The target is a short-chain dehydrogenase/reductase (SDR) from Nitrososphaerota.

Target sequence: MSIEGKVAIITGASSGIGYATALALSKAGAKVAIGARRTDKLEQLENEIKKSGGEVLSQKLDVTKKTDCDAIVEQAIKKWGTVDILVNNAGLMPLSFIKSLKVDEWEQMIDVNIKGVLYCTAAVIPHLKEKNQVI

Starting nanobody, numbered sequentially along the chain: QVQLQESGGGVVGPGGSLRLACAFSGRTSSVFVVAWFRQTPGEERDFVAAIIRSDGVTSYGDFVEGRFTITRDNAKNTVNLQMNFLKPEDTADYYCAALVEIGAGIFTAYWGQGTQVTVSS

Backbone model:
């Protein structure tokens, strides 16, 4: 996959492989929209990318809120006209509690790890298909 | 599915060198970015280095200060971290992580179990 000029949305970008991926994609010539719940770490990452001459947009993003997922996609479209890549890195580390049947904790896992991924994926899919298939 | 296995950790004196390897298996053609992280007890994981498999573009954490080099061997499905001029503060568990394409344009992360690096004075 060619990276130069691609637009990527990275969730959970303030830490982990999301942070590393944002840096690497930007150095490879991608335009990056970075989202996370913690805005202080996002600002740090945004400044680092700008210092290297990269194009970046940051947005506070709680993946469990559909409106936040829609907003970062809309901002990327507004700024760069497309979305090519979604990195789903926002997640709650699973605990081995299926045996315990703790439904409240299971629902929290579903909200972050499944619904959050689905919300962001649903927000980008129309733009991915439009770019790759219709034109 | 992608599996990651780290190796090459150990004990060295200050100023010494170690070479860590991350071998990945399974759906290896879907591995997009490989990265190294490190963690000391009670701390969050710190970014060490990352490489994009397709074009070899690299990035490094600030504390690396030119001492570490990440390289790829796409034929062997490995990524290596050459660590030179090691300091006591480099003592940590080192983790490999891979960003894997699971659908067209959709990516998620897999993690290894870690390898211990100890730099003793």
């Amino acid at each position: 996959m060619s990276i130069e000029g691609k637009v990527a949305i990275i969730t959970g970008a303030s830490s982990g492989i999301g942070y590393a991926t944002a840096l690497a994609l930007s150095k490879a010539g991608a335009k990056v929209a970075i989202g996370a719940r913690r805005t202080d770490k996002l600002e740090q990452l945004e400044n680092e990318i700008k210092k290297s001459g990269g194009e970046v947009l940051s947005q506070k993003l709680d993946v469990t809120k559909k409106t936040d997922c829609d907003a970062i996609v809309e901002q990327a479209i507004k700024k760069w006209g497309t979305v090519d890549i979604l990195v789903n890195n926002a997640g709650l580390m699973p605990l081995s509690f299926i045996k315990s049947l703790k439904v409240d904790e299971w629902e929290q896992m579903i909200d972050v790890n499944i619904k959050g991924v689905l919300y962001c994926t649903a927000a980008v899919i129309p733009h991915l298909k439009e770019k790759n298939q219709v034109i | 599915q992608v599996q990651l296995q780290e190796s090459g950790g150990g004990v060295v004196g200050p100023g010494g060198s170690l070479r860590l390897a991350c071998a990945f298996s399974g759906r290896t053609s879907s591995v997009f970015v490989v990265a190294w992280f490190r963690q000391t007890p009670g701390e969050e994981r710190d970014f060490v280095a990352a490489i994009i498999r397709s074009d070899g573009v690299t990035s490094y954490g600030d504390f690396v200060e030119g001492r570490f080099t990440i390289t790829r061997d796409n034929a062997k499905n490995t990524v290596n971290l050459q660590m030179n001029f090691l300091k006591p503060e480099d003592t940590a568990d080192y983790y490999c992580a891979a960003l894997v394409e699971i659908g067209a344009g959709i990516f998620t992360a897999y993690w290894g179990q870690g390898t211990q690096v100890t730099v003793s004075s």

Every structure and binding effect described here is a computed prediction, not an experimental measurement.

Problem: The nanobody's G105, in CDR3, hydrogen-bonds backbone to backbone with target L86. What does G105P do?

Solution: Predicted binding is about the same, so the starting design stays. Proline keeps the bond and adds packing against target I85 and L128, with no clear benefit.

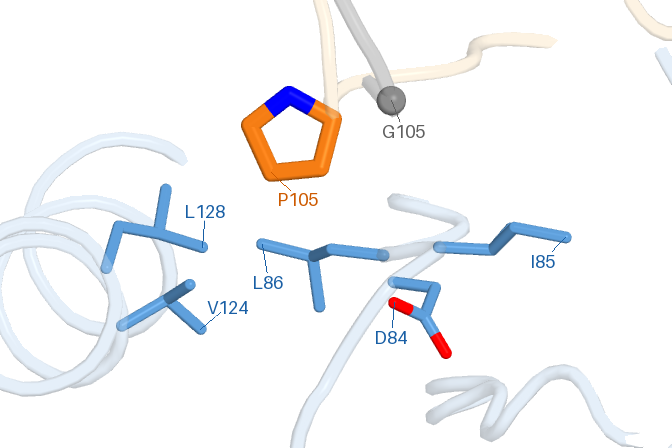
G105P beside target I85, L86 and L128, with the old side chain gray, the new one orange and target residues blue. Each close-up shows one of several predicted models, with close polar atoms joined by dashes; the text goes by what most predictions agree on, which may be fewer bonds.

Problem: V33 in CDR1 grazes target I17 and T21. In CDR2, S54 grazes target M1, and D55 brushes target I3 and A28. How do V33I, S54G and D55A fare together?

Solution: The calculation shows no real preference, and none is kept. I33 packs against target T21 and L25, G54 loses contact, and A55 only brushes I3. Small effects may cancel.

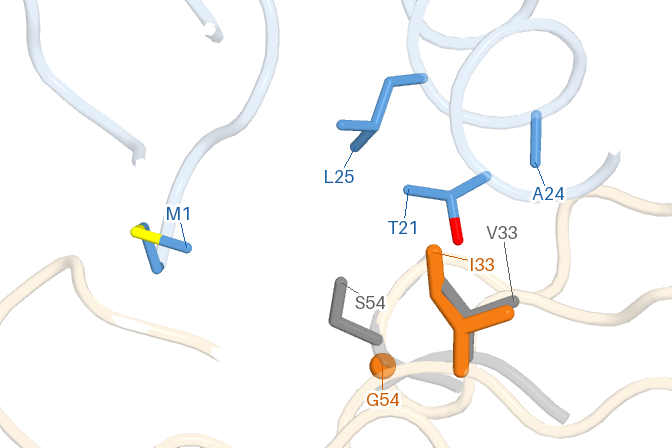
V33I and S54G with target M1, T21, A24 and L25.

Problem: V31, in CDR1, has no steady contact with the target. Does V31T matter?

Solution: Predicted binding hardly moves, and valine stays. T31 also makes no steady contact, which probably explains the indifference.

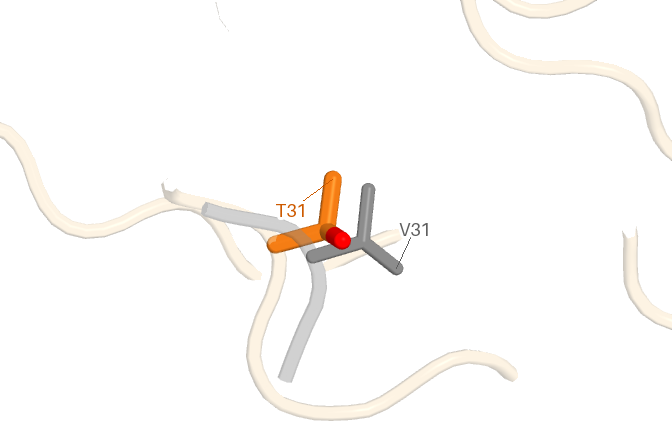
V31T, with no target residue close enough to be drawn.

Problem: L99, in CDR3, nestles against target I17, T21 and V87. What follows from L99F?

Solution: A large predicted loss follows, and the mutation is dropped. The model can no longer place the nanobody with confidence. This spot between a target helix and strand probably fits leucine too closely to take a rigid ring.

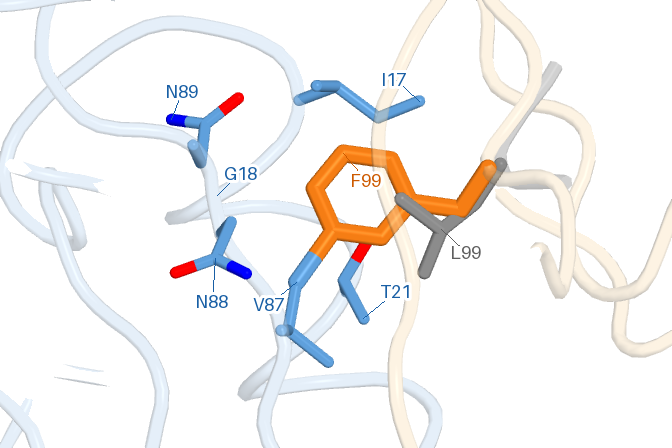
L99F among target I17, T21, V87 and N88.

Problem: A50 in CDR2 lightly touches target A20. In CDR3, I106 packs against target L86, and A109 skims target I17 and N89. What comes of A50N, I106V and A109P?

Solution: The set is computed to be favorable and becomes the best design so far. N50 hydrogen-bonds to the backbone of target A20, V106 still meets L86, and P109 settles against I17. Elsewhere, the nanobody's S54 bonds to the backbone of target M1, and its D62 no longer lies near the like-charged target E48. Any of these may help, so no single mutation gets the credit.

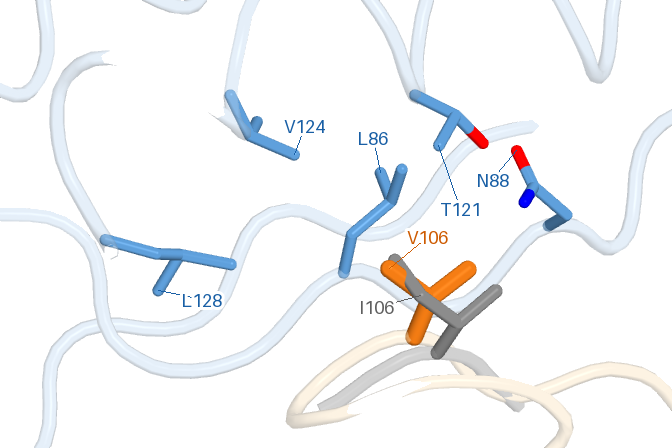
I106V near target L86, N88 and T121.

Problem: F32, in CDR1, now rests on target M1, I3 and L25, while S54 and G105 bond to the backbone of target M1 and L86, respectively. What is the effect of F32Y, S54Q and G105N?

Solution: Predicted binding is much weaker, and all are discarded. Y32 touches target M1 and I3 but not L25. Both backbone bonds survive, and N105 adds another to the backbone of target D84. Putting polar groups against a greasy surface may cost more than that bond returns, though the culprit is not isolated.

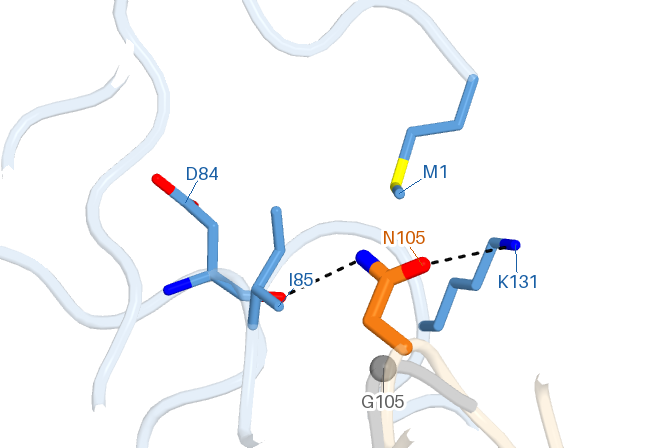
G105N near target M1, D84 and I85.

Problem: I52, in CDR2, lies against target I3, A24 and L25. What happens with I52A?

Solution: It is strongly disfavored by the calculation, so isoleucine stays. No reliable binding arrangement emerges. Alanine is probably too small to cover this hydrophobic patch, which suggests that position 52 is an anchor.

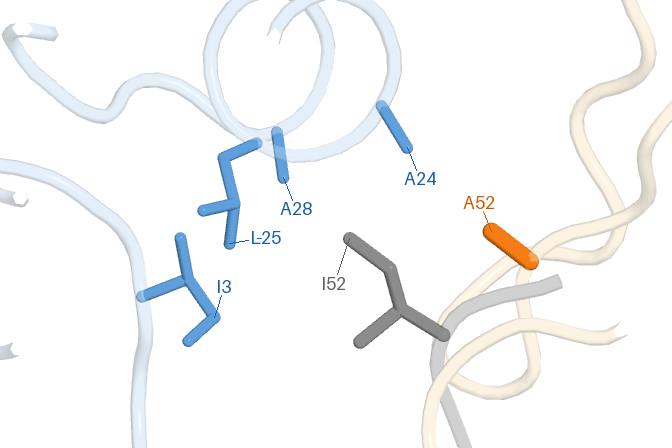
I52A facing target I3, A24, L25 and A28.

Problem: F32 covers target M1, I3 and L25, and V57 in CDR2 leans on target K27 and A28. How does the design respond to F32L and V57T?

Solution: The result is a predicted gain, and both join the best design so far. L32 packs only against target I3, while T57 keeps valine's partners. Leucine may fit more easily, and threonine may suit a site beside a lysine, but the contacts, which thin out, do not explain the gain.

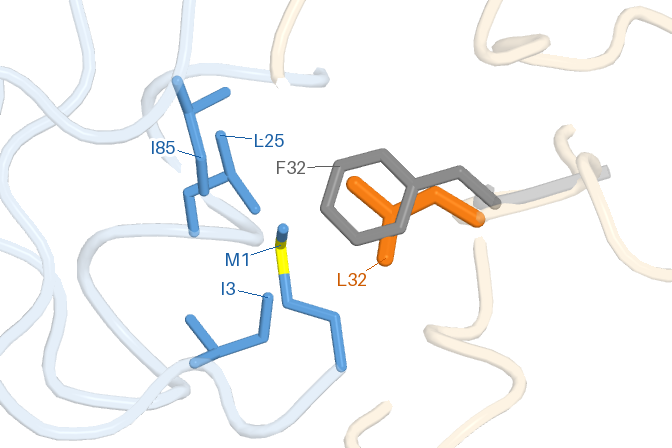
F32L with target M1, I3, L25 and I85.

Problem: G103, in CDR3, makes no lasting contact with the target. What does G103L change?

Solution: Predicted binding is stronger, and this lone mutation is carried forward. L103 just reaches target T121 and I125, while the nanobody's V106 picks up packing against L86 and T121. Leucine's own contact is light, so some of the benefit may come from steadying the loop.

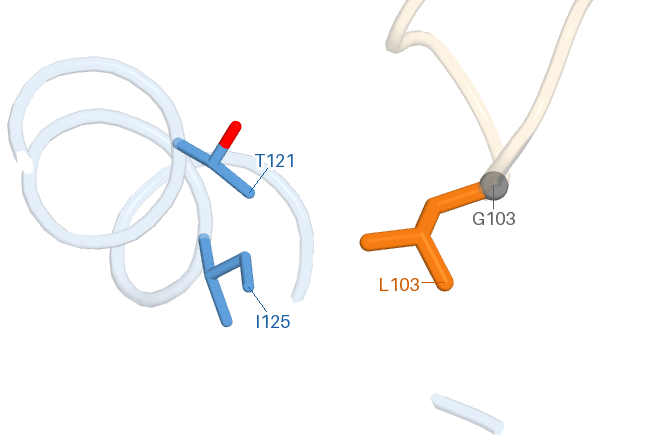
G103L next to target T121 and I125.

Problem: I52 packs against target I3, A24 and L25, S54 bonds to the backbone of target M1, and A97 in CDR3 grazes target I17. Where do I52M, S54G and A97G lead?

Solution: They lead to a large predicted loss and are set aside. M52 holds only target I3, G54 loses the hydrogen bond, and G97 still grazes I17. A salt bridge between the nanobody's E44 and target K41 does not rescue the design. A flexible methionine and two new glycines may loosen the binding surface, but their effects cannot be separated.

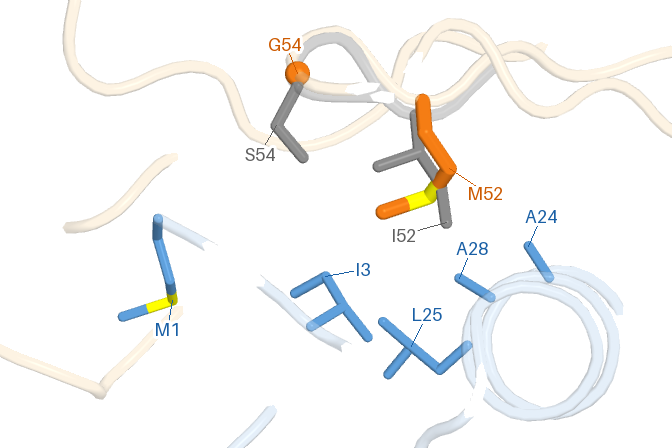
I52M and S54G with target M1, I3, A24 and L25.

Problem: N50 bonds to the backbone of target A20, and P109 sits on target I17. What if N50A and P109A restore the original residues?

Solution: The reversal is computed to be unfavorable, so N50 and P109 remain. A50 merely brushes target A24, although A109 still packs against I17. The nanobody's D62 is again close to target E48. The hydrogen bond, proline's stiffness or both probably contribute, which suggests that I106V was not the whole of the earlier gain.

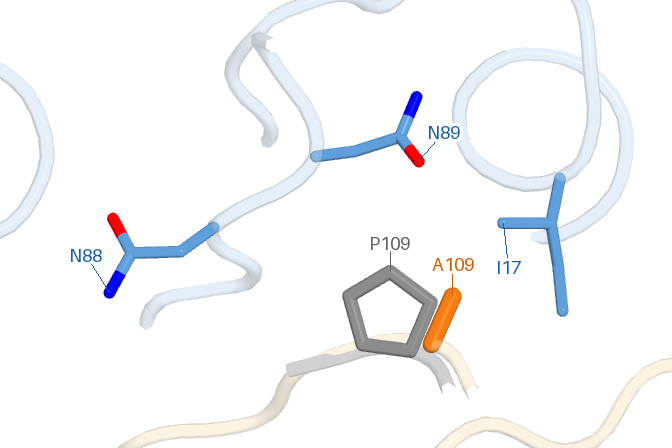
P109A beside target I17, N88 and N89.

Problem: R53 in CDR2 has no steady partner. In CDR3, E101 grazes target M1 and A104 grazes target L128. How do R53W, E101A and A104V perform?

Solution: This round is favored by the calculation and gives a new best design so far. A101 packs against target I135 and V104 against Q133, while W53 remains out of steady contact. The nanobody's L32 also gains target L25 and I85, and its L99 regains I17. Broader nonpolar packing is a plausible reason, though no mutation is tested alone.

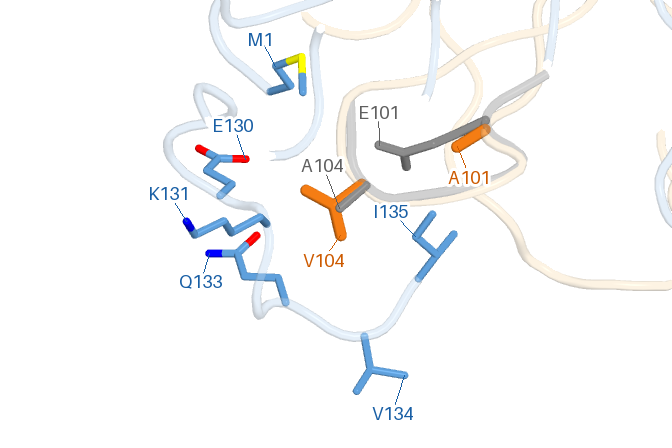
A104V and E101A with target M1, Q133, V134 and I135.

Problem: L99 packs against target I17, T21 and V87. F107, also in CDR3, rests on target I85 and pairs its backbone with L86 and N88. What do L99R and F107T bring?

Solution: Predicted binding is far weaker, and neither is kept. The nanobody shifts on the target. R99 gives up target I17 but hydrogen-bonds to N89 and the backbone of N88, while T107 keeps the backbone pairing and trades I85 for V87. Burying a charge and removing an aromatic ring could each be costly here.

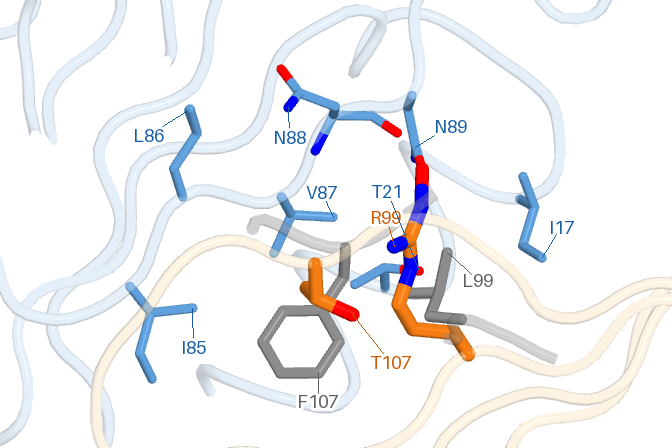
L99R and F107T among target I17, T21, I85, V87, N88 and N89.

Problem: S54 bonds to the backbone of target M1, and F107 has its ring on target I85. What results from S54T and F107N?

Solution: The pair is computed to be strongly unfavorable and is dropped. The nanobody shifts again, T54 loses contact, and N107 moves to target V87 while keeping the backbone pairing. Both rounds that remove the ring bring large predicted losses despite that pairing, so the ring probably matters, although it is never changed alone.

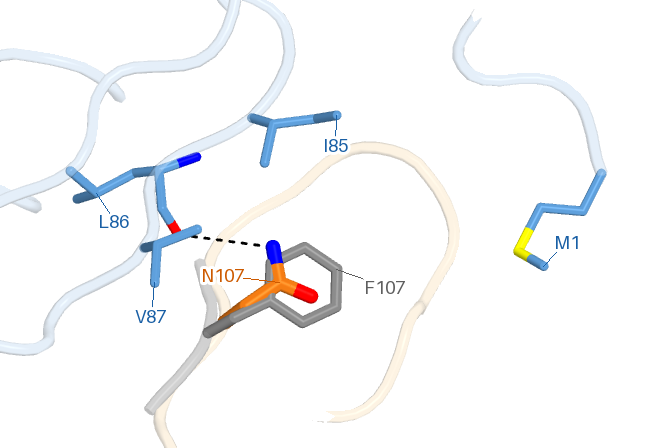
F107N near target I85, L86 and V87.

Problem: S54 has its bond to target M1, and V104 packs against target Q133. What about S54N and V104T?

Solution: There is no clear predicted gain or loss, and the best design so far stands. N54 keeps the bond, while T104 leaves target Q133 and grazes L128. The Q133 contact therefore seems dispensable.

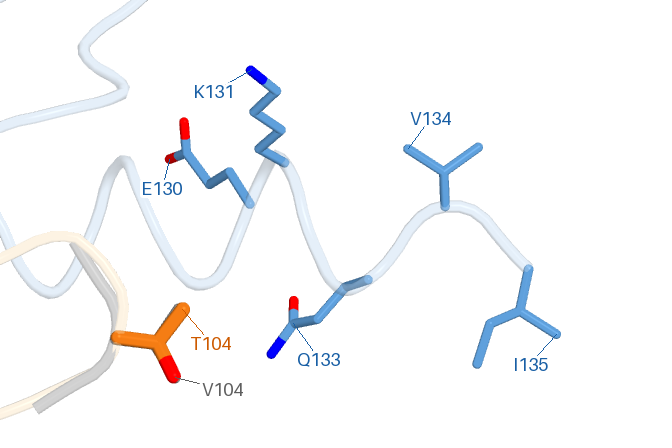
V104T near target K131, Q133 and I135.

Problem: V33 brushes target T21 and L25, I52 packs against target I3, A24 and L25, and T58 in CDR2 makes a backbone hydrogen bond to target K27. How do V33I, I52L and T58S compare?

Solution: Predicted binding is essentially unchanged, so they are not adopted. S58 keeps the bond. L52 retains only target I3, as methionine did, but I33 packs against T21 and L25 and may compensate. Losing the contacts from position 52 to A24 and L25 thus need not bring a predicted loss.

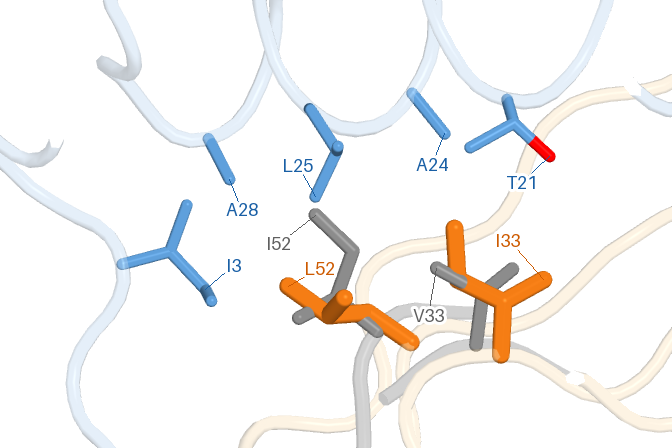
I52L and V33I with target I3, T21, A24 and L25.

The best design overall carries F32L, A50N, R53W, V57T, E101A, G103L, A104V, I106V and A109P. Its predicted binding is much stronger than that of the start, and its interface is modelled with confidence.

Final sequence: QVQLQESGGGVVGPGGSLRLACAFSGRTSSVLVVAWFRQTPGEERDFVANIIWSDGTTSYGDFVEGRFTITRDNAKNTVNLQMNFLKPEDTADYYCAALVAILVGVFTPYWGQGTQVTVSS

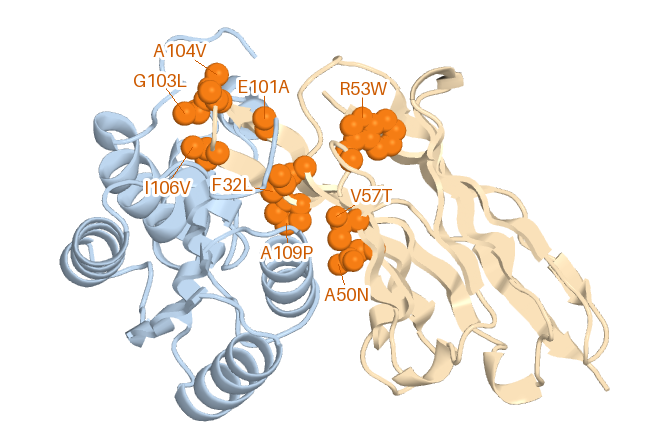
The final complex, with the target pale blue, the nanobody pale orange and side chains that differ from the start as orange spheres.

For this target, the predictions favor a well-fitted hydrophobic surface joined to a backbone pairing. The clearest anchors are the nanobody's L99, against target I17, T21 and V87, and its I52, against target I3, A24 and L25. Both favor branched aliphatic side chains. Nanobody residues 105 to 107 pair with the target strand at L86 and N88, and position 107 appears to need a large nonpolar group such as phenylalanine over target I85.

Around that core, the calculation favors leucine at nanobody position 103, near target I125. As parts of combinations, it also favors L32 with T57, N50 with P109, and W53 with A101 and V104.

The predictions argue against a ring at nanobody position 99 or a tiny residue at 52 and, less certainly, against a charge at 99 or a small polar residue at 107. Added hydrogen bonds do not appear to make up for disturbing this hydrophobic core.